# Fitting a nanobody to an Imm33 domain-containing protein

A phenylalanine on one of the target's strands sat at the centre of this binding site, touched by all three CDR loops of the starting nanobody. The target was an immunity protein Imm33 domain-containing protein from Pseudomonadota. All structures and changes in binding described here were computed, not measured.

Target sequence: MLNPKIFSLPEEELPVKDVPQGYAIVSDQVAKEGMPIRFLYREEPDAAFPPDSGWRMFSGFEDDDYADNADNFHFYSLQRMANYQPAIAKLLHSPTGSVFEQDLHQPDFVAVSDWEIPQE

Starting nanobody: EVQLVESGGGLVQTGGSLRLSCTASGSISDFKGIGWYRQVPGTQYELVAGIIDEIDIIYEDSVKGRFTISRDNAKNTLYLQMNSLKPEDTGMYYCAGYSLSRRRLSWGQGTQVTVSS

That central residue was the target's Phe75. Numbering runs sequentially along each chain and follows no antibody scheme.

## 1. Position 53

The first step put glutamate in place of Asp53 in the binder's CDR2. The aspartate rested against target His74 and hydrogen-bonded to the backbone of Phe75.

The mutant outperformed the starting design in silico and became the running best. Glu53 kept both contacts and also packed against target Phe75, although binder Ile52 lost its contact there. The extra methylene probably supplied reach without sacrificing the hydrogen bond.

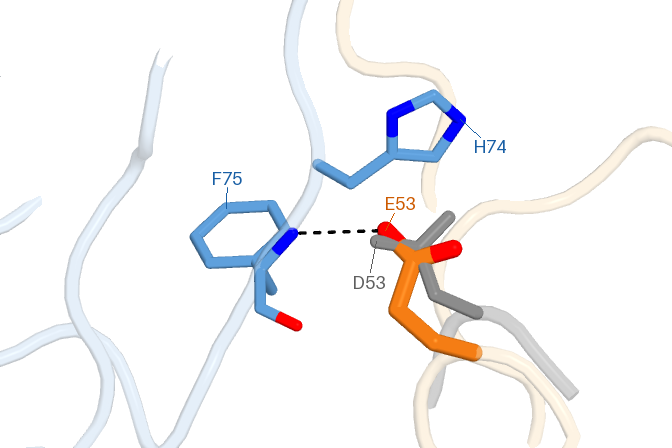
Glutamate (orange) in place of Asp53 (gray), with target His74 and Phe75 in blue. The close-ups each come from a single predicted structure, whose polar contacts are dashed; a bond that most other predictions lack is treated as absent in the text.

## 2. Positions 101 and 103

CDR3 received valine in place of Ser101 and tyrosine in place of Arg103. The serine grazed target Ala70, while the arginine formed a salt bridge with target Glu43, near the like-charged Arg56.

In silico, the pair underperformed the running best by a wide margin. Val101 still only grazed Ala70, and Tyr103 brushed target Ile25 and Asp46. Binder Tyr37 gained a hydrogen bond, but binder Asp56, Tyr98 and Leu100 each lost a contact. Lost charge or a disturbed loop could have been responsible.

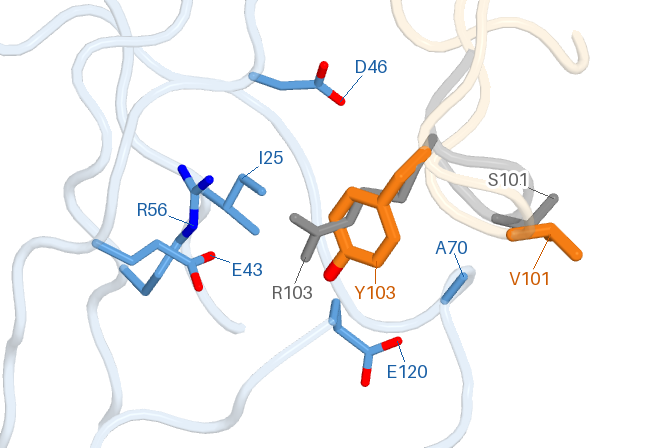
Valine in place of Ser101 and tyrosine in place of Arg103, near target Glu43, Asp46 and Ala70.

## 3. Position 100

Next came phenylalanine in place of Leu100, a CDR3 residue nestled among target Ile25, Ala70, Phe73 and Phe75.

This design heavily underperformed in silico. The ring kept those partners and added target His74, but binder Arg103 lost its bridge to Glu43. Accommodating the larger side chain may have shifted the loop.

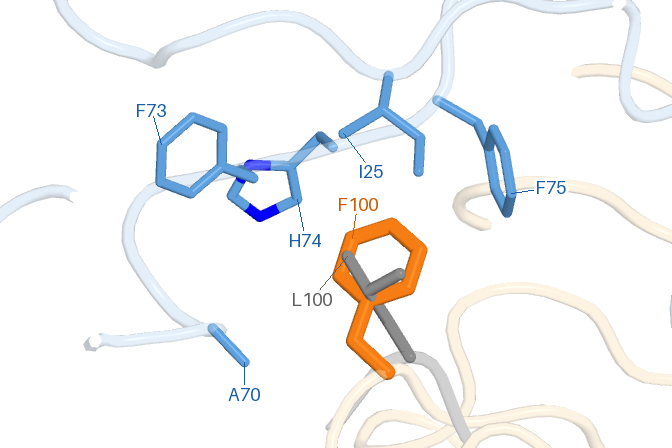
Phenylalanine in place of Leu100, among target Ile25, Ala70, Phe73, His74 and Phe75.

## 4. Positions 53 and 103

This step combined glutamine in place of Glu53 with lysine in place of Arg103. The glutamate engaged target His74 and Phe75, and the arginine paired with target Glu43.

The combination underperformed the running best in silico. Gln53 preserved the packing but lost the hydrogen bond to Phe75's backbone, while Lys103 bridged to target Glu120 instead. The missing hydrogen bond was a plausible cost, though this step did not isolate it.

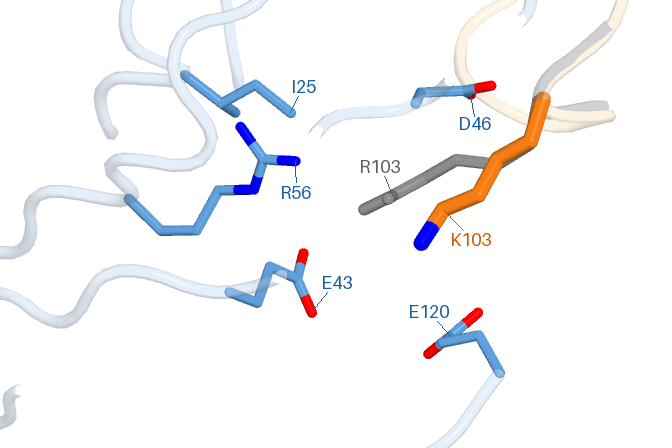
Lysine in place of Arg103, with target Glu43, Arg56 and Glu120.

## 5. Positions 33 and 101

The binder took serine in place of Gly33 in CDR1 and glycine in place of Ser101. The old residues lay just within reach of target Phe49 and Ala70, respectively.

Together, the mutations underperformed in silico. Ser33 now packed against Phe49, and Gly101 remained marginal. The contacts did not explain the decline.

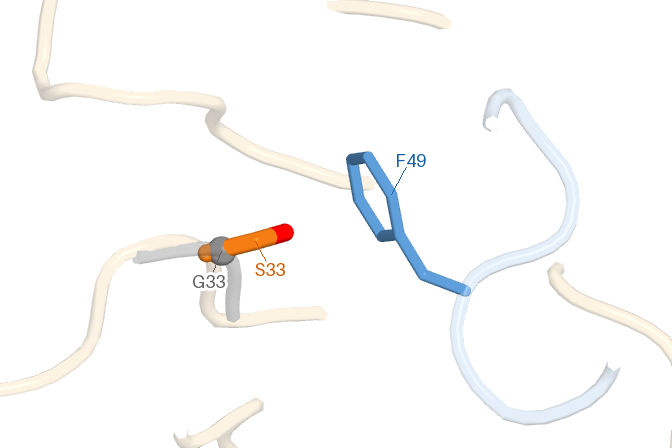
Serine in place of Gly33, beside target Phe49.

## 6. Positions 98 and 100

CDR3 was given phenylalanine in place of Tyr98 and isoleucine in place of Leu100. The tyrosine hydrogen-bonded to target Asp46 and lay against it, Ala48, Phe49 and Phe75. The leucine occupied the target's hydrophobic patch around Ile25.

The variant underperformed severely in silico and could not be placed reliably on the target. Removing the hydroxyl, moving the aliphatic branch nearer the backbone, or both may have spoiled the loop's fit.

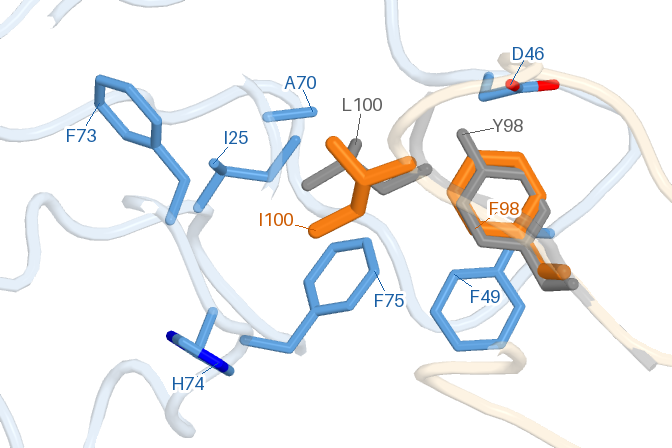
Phenylalanine in place of Tyr98 and isoleucine in place of Leu100, with target Ile25, Asp46, Phe49 and Phe75.

## 7. Position 100

Here the mutation was tyrosine in place of Leu100, whose target partners were Ile25, Ala70, Phe73 and Phe75.

It greatly underperformed the running best in silico. Tyr100 held on to Ile25 and Ala70 but lost both phenylalanines. Taken with step 3, this suggested that an aromatic ring suited the patch poorly.

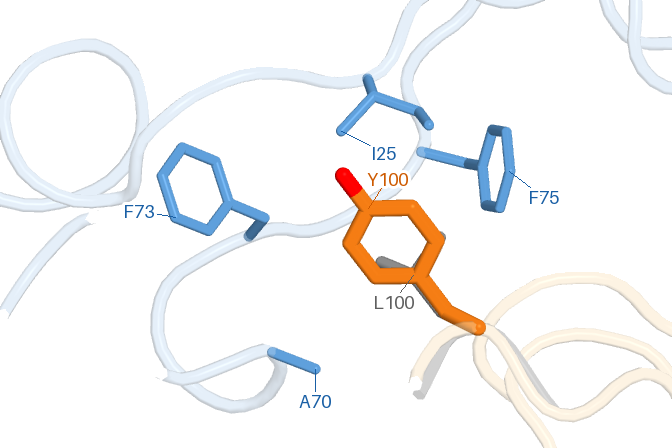
Tyrosine in place of Leu100, with target Ile25, Ala70, Phe73 and Phe75.

## 8. Position 98

Asparagine went in place of Tyr98, which spanned target Asp46, Ala48, Phe49 and Phe75.

In silico the design underperformed badly, and no dependable binding geometry emerged. Asparagine can donate hydrogen bonds, but it probably lacked the length and ring surface to serve both the acid and its hydrophobic neighbours.

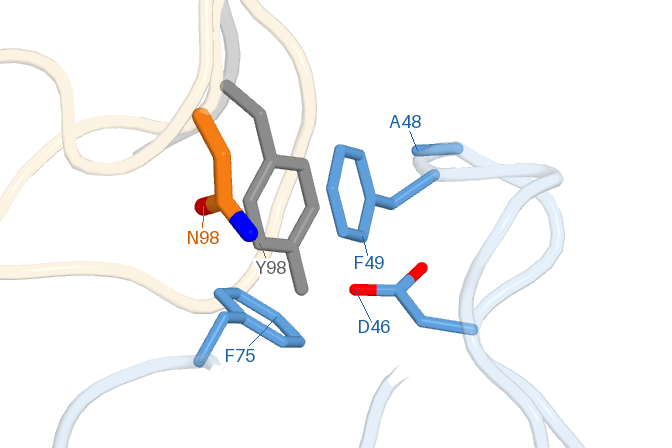
Asparagine in place of Tyr98, with target Asp46, Ala48, Phe49 and Phe75.

## 9. Position 100

Valine was tried in place of Leu100, again facing target Ile25, Ala70, Phe73 and Phe75.

The mutant underperformed by a large margin in silico, with its position on the target left uncertain. Valine may have been too short. Since larger residues had also fared poorly, leucine's shape seemed to matter beyond its hydrophobicity.

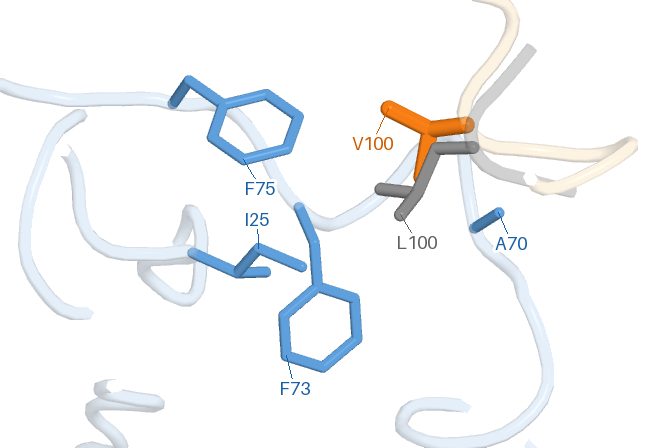
Valine in place of Leu100, with target Ile25, Ala70, Phe73 and Phe75.

## 10. Positions 52 and 53

CDR2 received leucine in place of Ile52 and histidine in place of Glu53. The isoleucine sat against target Tyr23, Phe49 and Pro51, and the glutamate against His74 and Phe75.

This pair strongly underperformed in silico. Leu52 traded target Pro51 for Phe75, while His53 contacted target His74 and Tyr76 without the backbone hydrogen bond. Binder Tyr37 also left target Pro50. Either the missing bond or looser packing on the proline loop could have contributed.

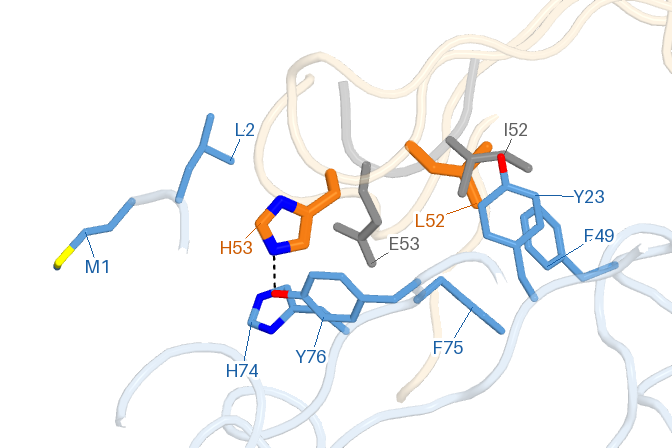
Leucine in place of Ile52 and histidine in place of Glu53, near target Tyr23, Phe49, His74, Phe75 and Tyr76.

## 11. Positions 52 and 55

This step placed glycine in place of Ile52 and leucine in place of Ile55, both in CDR2. Ile52 contacted target Tyr23, Phe49 and Pro51, whereas Ile55 only skimmed target Arg80.

The result underperformed drastically in silico and gave no trustworthy model of the complex. Stripping a well-packed side chain from position 52 seemed the likelier cause, but the mutations were not separated.

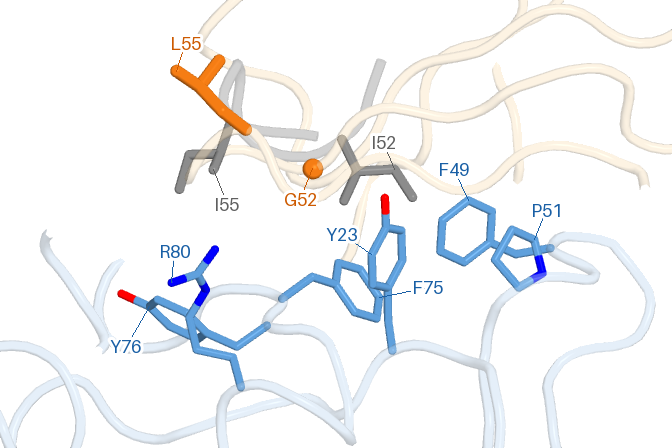
Glycine in place of Ile52 and leucine in place of Ile55, with target Tyr23, Phe49, Pro51 and Arg80.

## 12. Positions 32 and 101

The mutations were asparagine in place of Lys32 in CDR1 and alanine in place of Ser101. The lysine hydrogen-bonded to target His74 and the backbone of Phe73, and leaned on His74 and Phe75. The serine hardly reached target Ala70.

The design outperformed the running best in silico, and both mutations were carried forward with Glu53. Asn32 kept only the Phe75 packing, and Ala101 stayed peripheral. Binder Leu100 lost target Ala70, and binder Arg103 lost its Glu43 bridge. These thinner contacts did not account for the gain, and neither mutation could be credited alone.

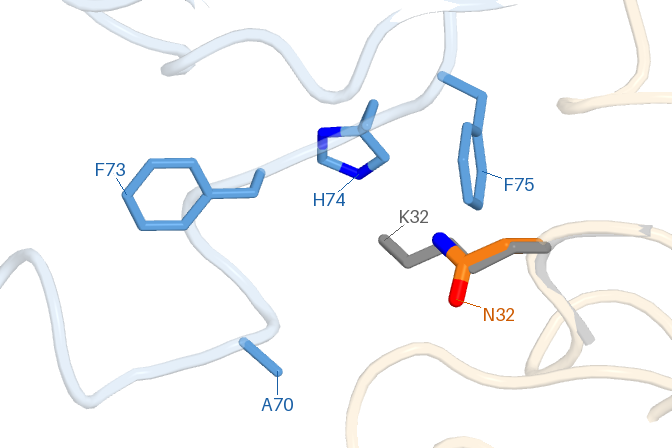
Asparagine in place of Lys32, with target Ala70, Phe73, His74 and Phe75.

## 13. Position 53

Valine was put in place of Glu53, which still packed against target His74 and Phe75 and bonded to the latter's backbone.

Against the updated running best, it underperformed sharply in silico. Val53 made only glancing contact with His74, although binder Arg103 regained target Glu43. Glutamine, histidine and valine had all lost the backbone hydrogen bond, suggesting that an acidic residue here helped maintain it.

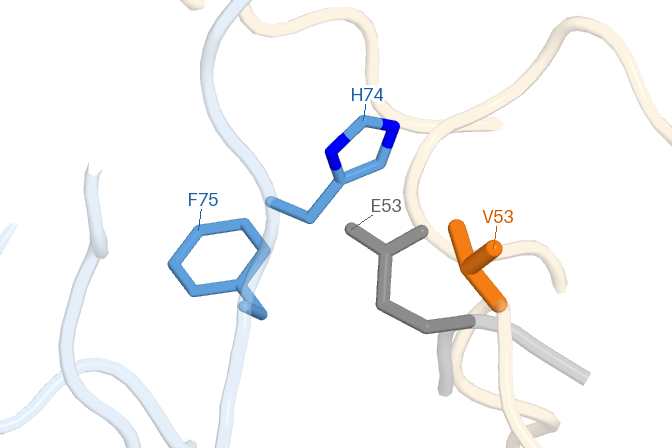
Valine in place of Glu53, beside target His74 and Phe75.

## 14. Position 103

Lysine in place of Arg103 was now tested alone. In the running best, the arginine bridged to target Glu120 and lay near target Arg56.

The two designs performed about equally in silico, and arginine stayed. Lys103 merely brushed target Asp46 and Ala48, so a salt bridge here appeared dispensable. That pointed toward Gln53 as the liability in step 4, albeit in a different background.

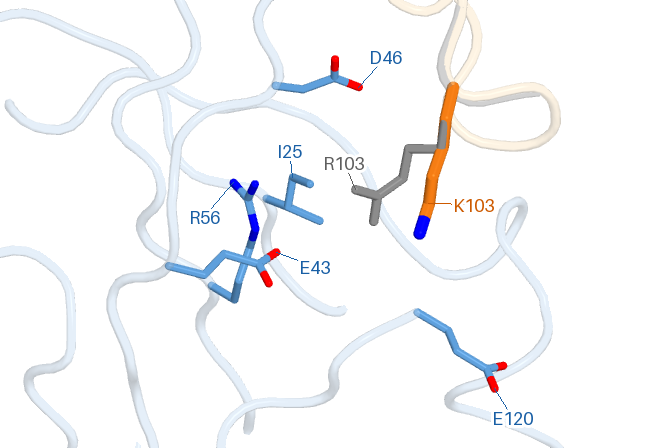
Lysine in place of Arg103, with target Glu43, Asp46, Arg56 and Glu120.

## 15. Positions 55 and 105

The binder received arginine in place of Ile55 and, in CDR3, alanine in place of Leu105. By now the isoleucine rested on target Tyr76, and the leucine lay against target Ala48.

In silico, this pair outperformed the running best and replaced it. Arg55 packed against target Leu2, Phe7 and Tyr76 and hydrogen-bonded to Phe75's backbone, while Ala105 scarcely reached Ala48. Binder Asp56 lost both a salt bridge to target Arg80 and a close approach to the like-charged Glu11. Binder Arg103 recovered target Glu43, and binder Leu100 lost Phe75. Arginine's long chain and polar tip plausibly helped at position 55, though that mutation was not isolated.

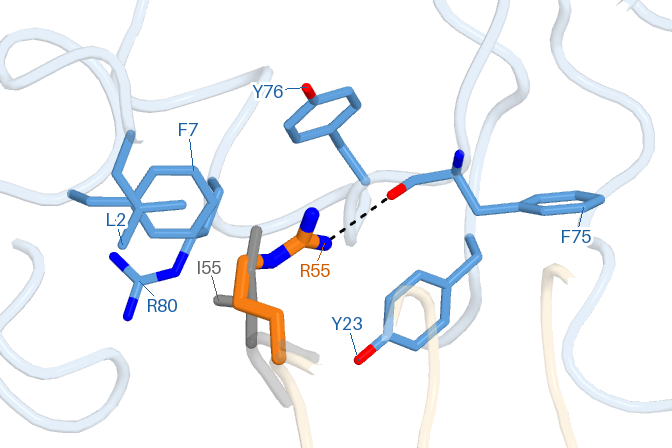
Arginine in place of Ile55, with target Leu2, Phe7, Phe75 and Tyr76.

## 16. Positions 32 and 58

This step paired leucine in place of Asn32 with threonine in place of Ile58 in CDR2. The asparagine touched target Phe75, and the isoleucine covered target Pro51.

The variant underperformed the running best by far in silico. Leu32 packed against target His74 and Phe75, while Thr58 made no consistent contact. Losing hydrophobic cover on Pro51 may have been costly, although Leu32 could also have contributed.

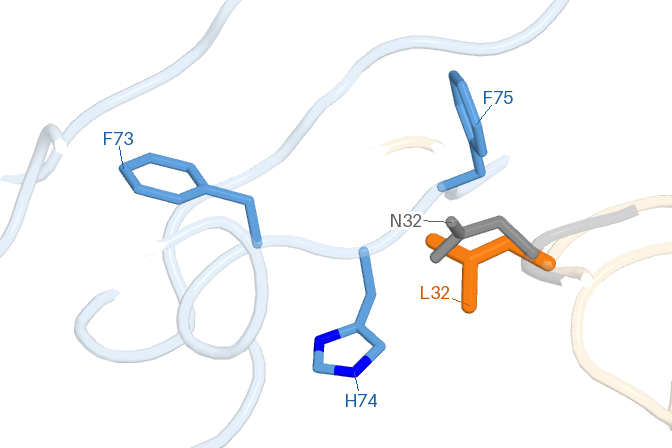
Leucine in place of Asn32, with target Phe73, His74 and Phe75.

## The resulting design

The overall best came from step 15 and carried Asn32, Glu53, Arg55, Ala101 and Ala105. It far outperformed the starting nanobody in silico, and its interface was predicted with confidence.

Final nanobody: EVQLVESGGGLVQTGGSLRLSCTASGSISDFNGIGWYRQVPGTQYELVAGIIEERDIIYEDSVKGRFTISRDNAKNTLYLQMNSLKPEDTGMYYCAGYSLARRRASWGQGTQVTVSS

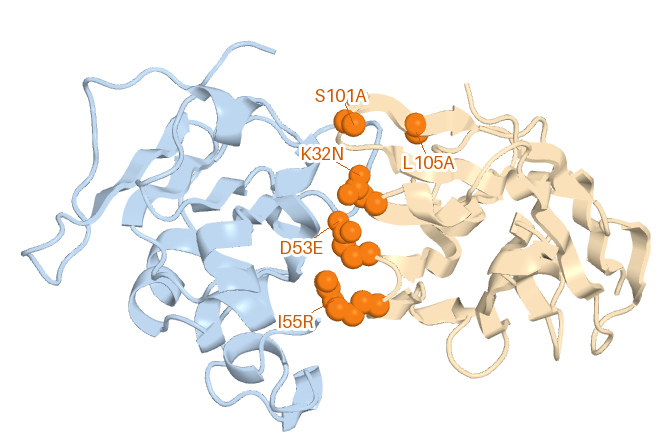
The final complex, with the target pale blue, the binder pale orange and the side chains that differ from the start as orange spheres.

## What this target wanted from a binder

In CDR3, the predictions favored tyrosine at position 98, bonding to target Asp46 while covering Phe49 and Phe75, and leucine at 100, against target Ile25 and Phe73. Every design that altered either fared far worse, so aromatic or beta-branched residues at 100 and a small polar residue at 98 were choices to avoid.

In CDR2, they favored an acidic residue at 53, preferably glutamate, with a hydrogen bond to the target's Phe75 backbone. Paired mutations gave more tentative support to arginine at 55, reaching the same backbone, and to isoleucines at 52 and 58, against target Pro51. Designs that shrank either isoleucine did poorly.

Binder position 103 accepted arginine or lysine, while Asn32 and the alanines at 101 and 105 were favored only as parts of pairs. Extra contacts alone did not ensure better predicted binding, which appeared to depend on precise fit around the target's Phe75.